Q: The target is a bacterial protein with a cis-CaaD-like tautomerase domain, and the binder is a nanobody.

Target sequence: MPLYECQTVKGTLSERQRQSLAESITSIHTQETGAPASYVHVLFKELEAGSAFTAGQVATPAIIRGQIRAGRSQATRHAILRAITDVYMAVTGADANAVVVAVVDIPASWAMEGGHIFPEPEQAPEVA

Starting nanobody: QVQLVESGGGLVQPGGSLRLSCAASGFKFRLYNMNWVRQPPGKGLEWVSGISGYSGIKTYADSVEGRFTIIRDNDKKMVYLQMTSLKTEDTAVYYCAKDLTPFGFPSEDLDRLWSEGQGTQVTVSS

Folding the sequences together gives this model.
Amino acid sequence: MPLYECQTVKGTLSERQRQSLAESITSIHTQETGAPASYVHVLFKELEAGSAFTAGQVATPAIIRGQIRAGRSQATRHAILRAITDVYMAVTGADANAVVVAVVDIPASWAMEGGHIFPEPEQAPEVA
Amino acid sequence: QVQLVESGGGLVQPGGSLRLSCAASGFKFRLYNMNWVRQPPGKGLEWVSGISGYSGIKTYADSVEGRFTIIRDNDKKMVYLQMTSLKTEDTAVYYCAKDLTPFGFPSEDLDRLWSEGQGTQVTVSS
């Protein structure tokens, strides 16, 4: 944990674009939270053409949903959201209307990785 | 198109100081880590220093740490390299380089960098 799921319509992203986005999202999370990169997971899922709609019309939105440990500040949350949006636009050439980014909190004690329950995020001053 | 324009090079004596500048355009500057690389006479490129776009994390090659400072100004889209205590071994053409991955990990891997500027010559000699 954290986990980021990236849903796009088939054909929206190339393999190289997925690789770039996965690295960027991982780097954003580690830089904004101080969490080790080894705990950051990024998944890509493709929807069939015609399976996504915006304003009642067939469309190709990208939906990026993150599950992150609870206890992060609102400033940190907004920094993550803005950075992921900006990176998606830079990698794909799309505008901001092409992507929706959201994060949800998960209490650290509700997640296990490597057989260990996660510690709560620190409430420390911003790290470099 | 991505453009990186280096300036500020010159001839200095050992122990001297110099400040290099890089003007960037054609990309969303603040998303990308920026780097200085150099090519000593008759040698290949070597990475010198990097600075992340978003968090401002600075990294340095061992040979220059404590002597060089990398600086960025996101509003002006500028990168600088403040060099002090210069040695004859610092003689090289210095290039500004952009990471290929937006918001990427800081990395000294030259294969992950893009550079196309003319570079700026730094010569340190008595």

Which part of the target is the site?

A: It is a helical surface formed by target residues from Ser20 to Ala37 and from Ala79 to Val91. Numbering is sequential along each chain and follows no antibody scheme. All structures and outcomes here are computed predictions about the interface, not measurements.

Q: What does Pro102Leu, in the nanobody's CDR3 loop, do?

A: Computed binding goes down. Neither this variant nor the start can be placed reliably on the target, so contacts cannot explain why. The start remains the current lead.

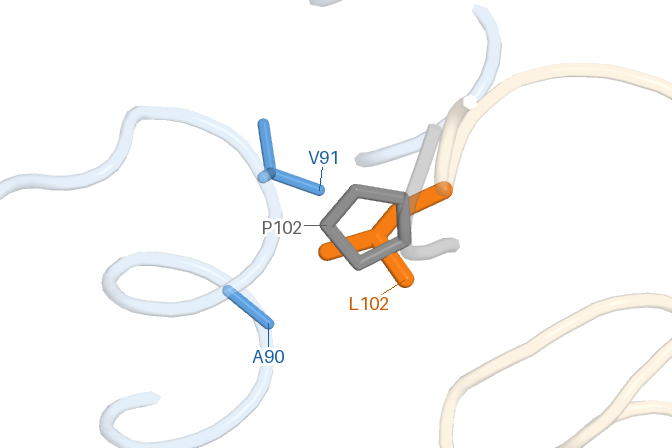
Pro102Leu near target Ala90 and Val91, with the old binder overlaid on the new pose, the old side chain gray, the new one orange and target residues blue. These views use one predicted model apiece and draw its polar contacts as dashes; some don't hold up in repeat predictions, and the text doesn't count them.

Q: And Arg112Asn, further along CDR3?

A: It is predicted to be deleterious. A long, positive side chain becomes short and neutral, but the docking is too uncertain to identify a lost partner.

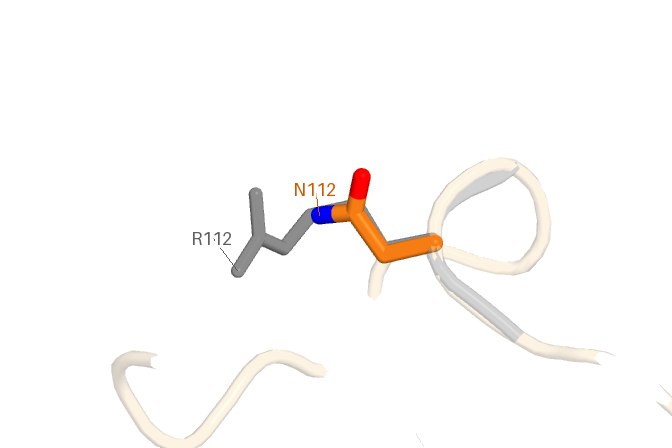
Arg112Asn, with the old binder overlaid on the new pose and no target residue close enough to draw.

Q: How does Thr101Lys fare?

A: Predicted affinity is lower. The substitution adds length and positive charge to CDR3, and the binder's position stays unresolved.

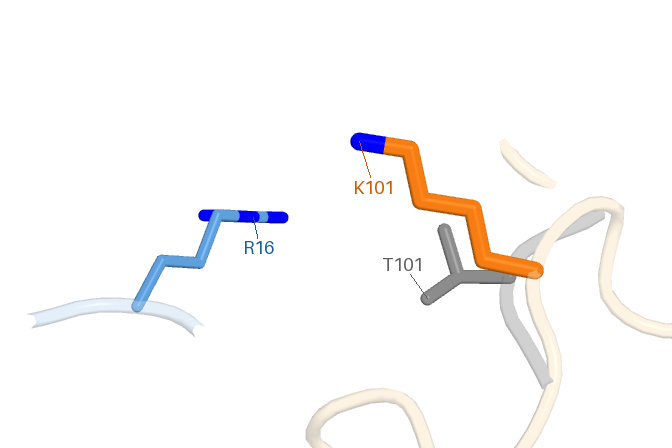
Thr101Lys near target Arg16, with the old binder overlaid on the new pose.

Q: What about Phe105Gln?

A: It is expected to reduce affinity. An aromatic ring in CDR3 gives way to a polar amide, again without a dependable structure to interpret.

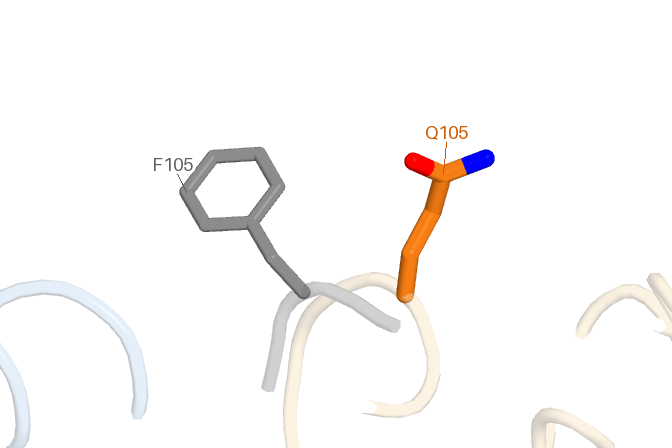
Phe105Gln, with the old binder overlaid on the new pose and no target residue within drawing range.

Q: And Arg112Asp?

A: Computed binding goes down with this charge reversal. The contacts remain unknown, and the start is still the current lead.

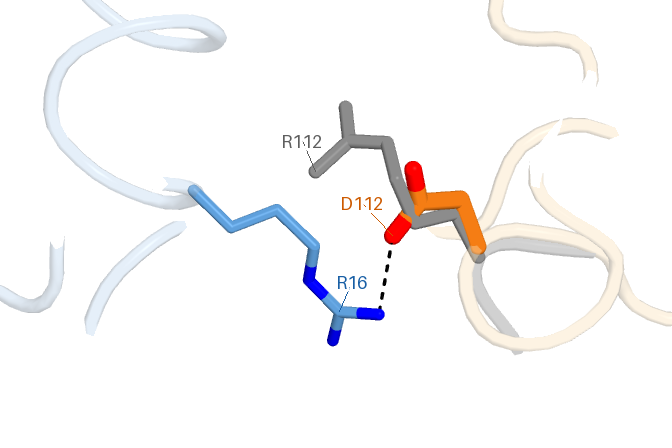
Arg112Asp near target Arg16, with the old binder overlaid on the new pose.

Q: What happens with Pro106Gln?

A: Computed binding goes up, and this variant becomes the current lead. The nanobody now has a credible pose, although its Gln106 makes no consistent contact with the target. Proline restricts the backbone, so replacing it may let neighbouring CDR3 residues settle against the helices.

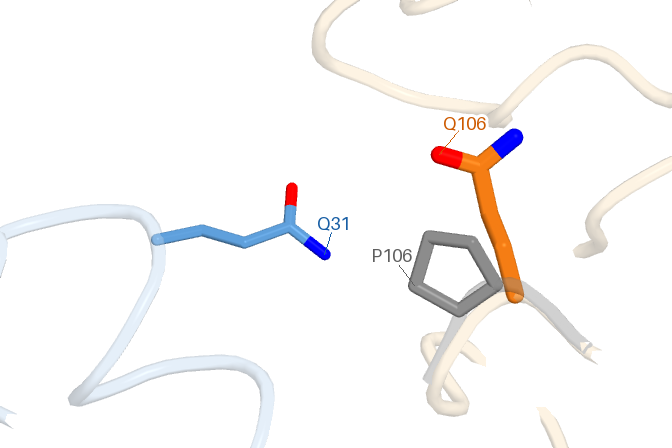
Pro106Gln with target Gln31.

Q: On that background, what does Gly104Asn do?

A: Predicted affinity is far lower. In the current lead, the Gly104 backbone hydrogen bonds to target Ser27, whereas the variant has no reliable placement. The loop may need a backbone shape that glycine adopts easily, or it may have no room for a side chain.

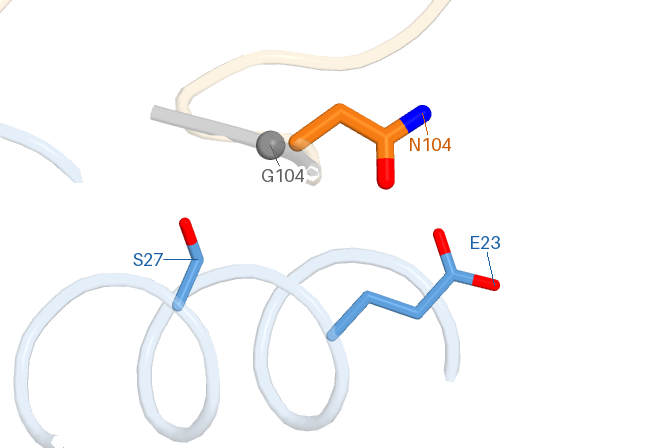
Gly104Asn with target Glu23 and Ser27.

Q: How about Arg112Gln?

A: It is predicted to be deleterious. Binder Arg112 forms a salt bridge with target Glu23, while glutamine finds no lasting partner. Losing that charge pair is the likely cost.

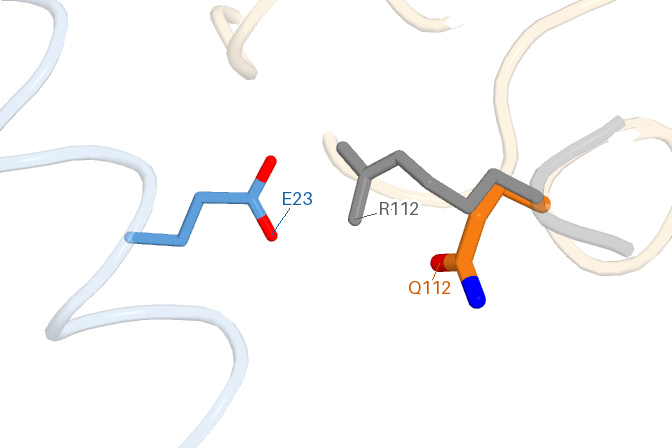
Arg112Gln with target Glu23.

Q: What does the Phe105Leu trial show?

A: Computed binding goes down sharply. Binder Phe105 rests against target Glu23, Thr26, Ser27 and Ala37, and its backbone hydrogen bonds to Glu23. With leucine, the pose becomes uncertain. Hydrophobicity alone seems insufficient, and the broad, flat ring may be what fits this surface.

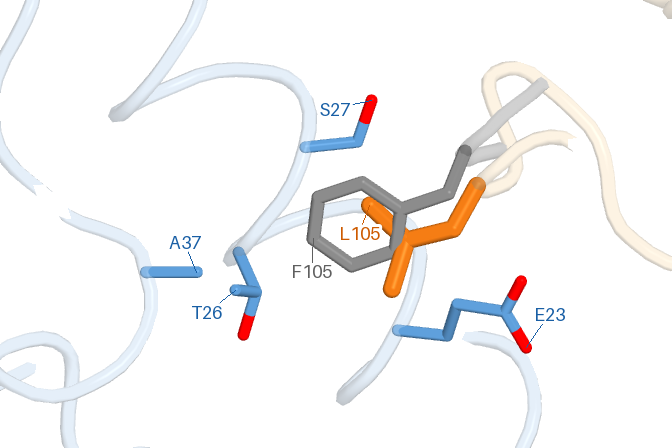
Phe105Leu with target Glu23, Thr26, Ser27 and Ala37.

Q: And Arg112Asn, now with Gln106 in place?

A: It is again expected to reduce affinity. The salt bridge to target Glu23 disappears, and asparagine forms no persistent contact instead. Both neutral amides fall short, suggesting a need for arginine's charge, its reach or both. The current lead still carries only Pro106Gln.

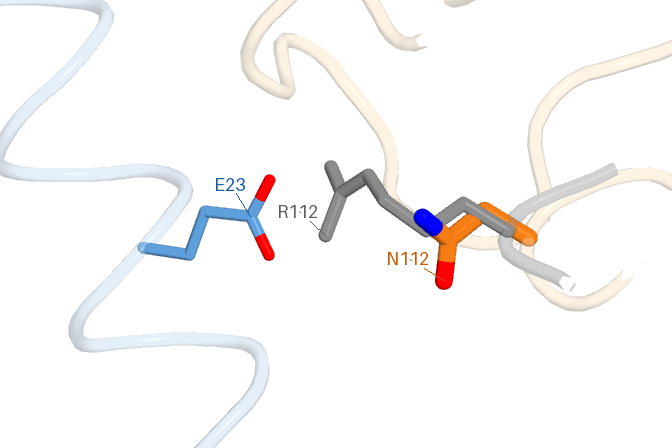
Arg112Asn with target Glu23.

Q: What about Thr101Val?

A: This substitution is predicted to be beneficial, making Thr101Val/Pro106Gln the current lead. Both side chains lie against target Glu23, so the contacts do not explain the gain. Valine keeps threonine's branched shape but has a methyl in place of the hydroxyl, which may make it easier to bury. A preference for a compact residue would also fit the lysine result.

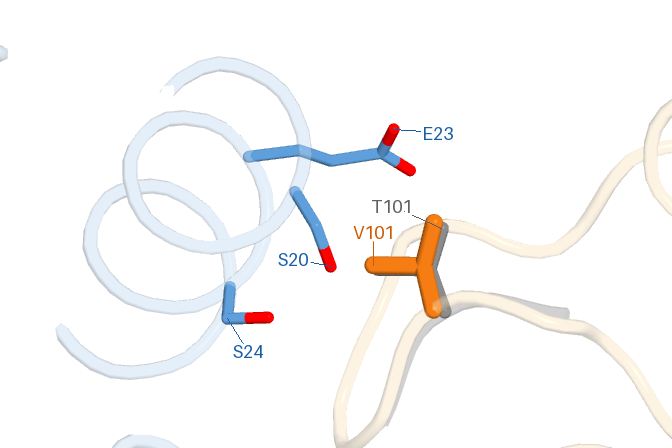
Thr101Val with target Ser20, Glu23 and Ser24.

Q: How does Phe105Pro compare with that lead?

A: Predicted affinity is much lower, and the binder no longer docks convincingly. Phe105 offers a ring against target Glu23, Thr26 and Ser27, plus the backbone hydrogen bond to Glu23. Proline has neither an aromatic ring nor a backbone NH, so it could disrupt both interactions. Glutamine and leucine also lack that ring.

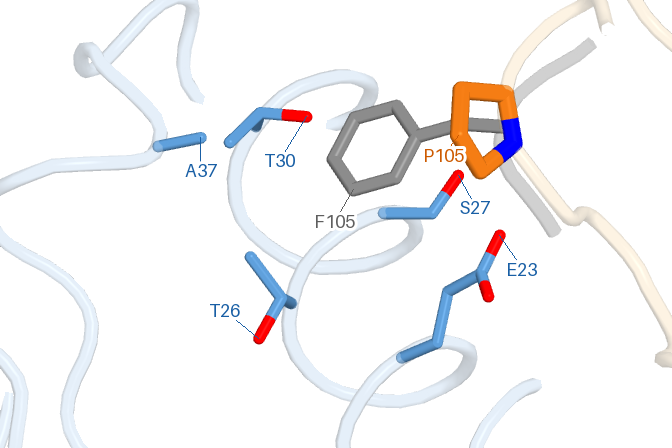
Phe105Pro overlaid on the earlier design's pose, with target Glu23, Thr26, Ser27, Thr30 and Ala37.

Q: And Pro102Val?

A: It is predicted to be strongly deleterious. Binder Pro102 nestles against a hydrophobic patch of target Val87, Ala90 and Val91, while its backbone hydrogen bonds to target Ser24. Valine is also nonpolar, yet it leaves the pose in doubt. Together with the leucine trial, this suggests that proline's shape or rigidity matters here, and the current lead keeps it.

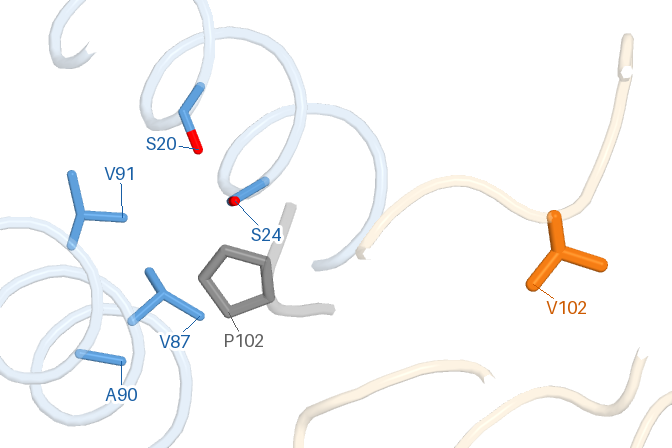
Pro102Val overlaid on the earlier design's pose, with target Ser20, Ser24, Val87, Ala90 and Val91.

Q: What does Ser55Lys, in CDR2, do?

A: It is expected to enhance affinity, and it joins the current lead. Serine only grazes target Gln31, whereas the longer lysine hydrogen bonds to that residue's backbone. Elsewhere, binder Arg30 gains a salt bridge with target Asp86, and binder Tyr54 comes into contact with target Ala83. Some of the benefit may therefore come from a small shift in how the loops sit.

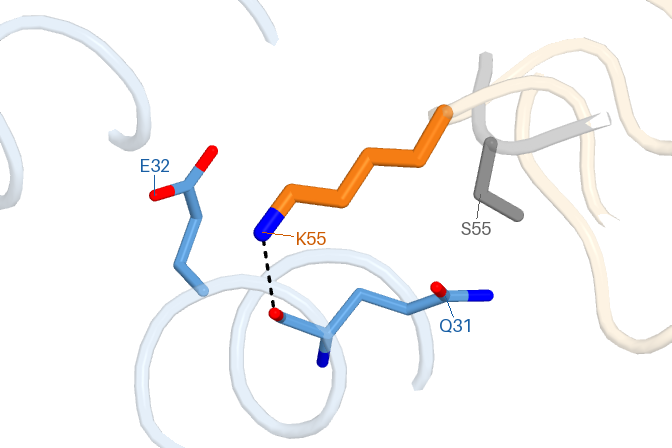
Ser55Lys with target Gln31 and Glu32.

Q: And Tyr54His, next to it?

A: Computed binding goes down, so tyrosine stays. Binder Tyr54 touches target Ile28, Gln31, Glu32 and Ala83 and hydrogen bonds to Glu32. Histidine keeps a hydrogen bond to Glu32 and the packing against Gln31 and Glu32, but loses Ile28 and Ala83. The larger ring's reach to those nonpolar residues probably makes the difference.

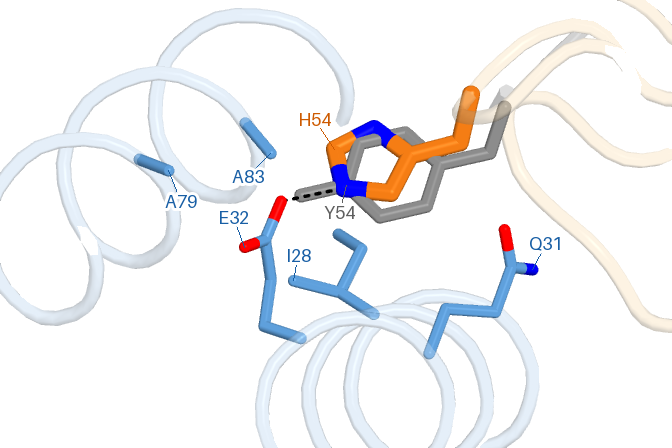
Tyr54His with target Ile28, Gln31, Glu32, Ala79 and Ala83.

Q: Which design ranks highest overall?

A: Ser55Lys/Thr101Val/Pro106Gln does. Its predicted affinity is far higher than that of the start, with moderate confidence in the modelled interface.

Final sequence: QVQLVESGGGLVQPGGSLRLSCAASGFKFRLYNMNWVRQPPGKGLEWVSGISGYKGIKTYADSVEGRFTIIRDNDKKMVYLQMTSLKTEDTAVYYCAKDLVPFGFQSEDLDRLWSEGQGTQVTVSS

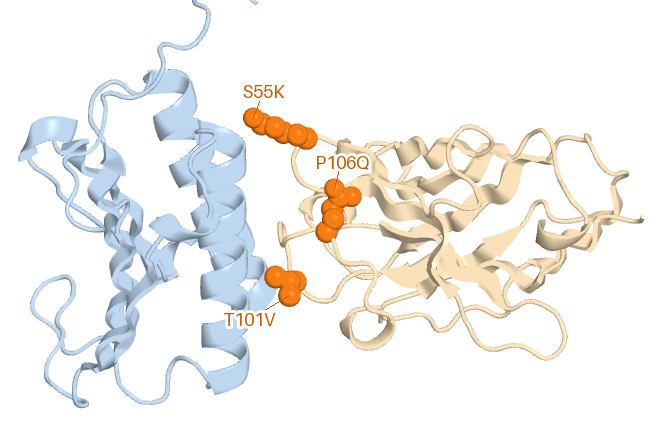
The whole final complex, with the target pale blue, the binder pale orange and the Ser55Lys/Thr101Val/Pro106Gln side chains as orange spheres.

Q: What does this target want from a binder?

A: The predictions favor a CDR3 that hydrogen bonds through its backbone to target Glu23, Ser24 and Ser27 while laying rings against the helices. Binder Pro102 covers the hydrophobic patch around target Val87, and binder Phe105 lies over target Glu23, Thr26 and Ser27. Binder Phe103 meets target Ile28, Ala83 and Val87, though no trial tests it. Around this core, the binder does best with a compact, nonpolar Val101, glycine at 104, glutamine rather than proline at 106, and a long, positive Arg112 to pair with target Glu23.

In CDR2, they favor the large, hydrogen-bonding ring of Tyr54 and a lysine at 55 that reaches the backbone of target Gln31. In CDR1, Arg30 and Leu31 contact target Asp86, but neither is varied.

The substitutions most worth avoiding are Pro102Val, Gly104Asn, Phe105Leu and Phe105Pro, which bring the largest predicted losses. The predictions also disfavor leucine at binder position 102, glutamine at 105, lysine at 101, histidine at 54, and removing or reversing the charge at 112.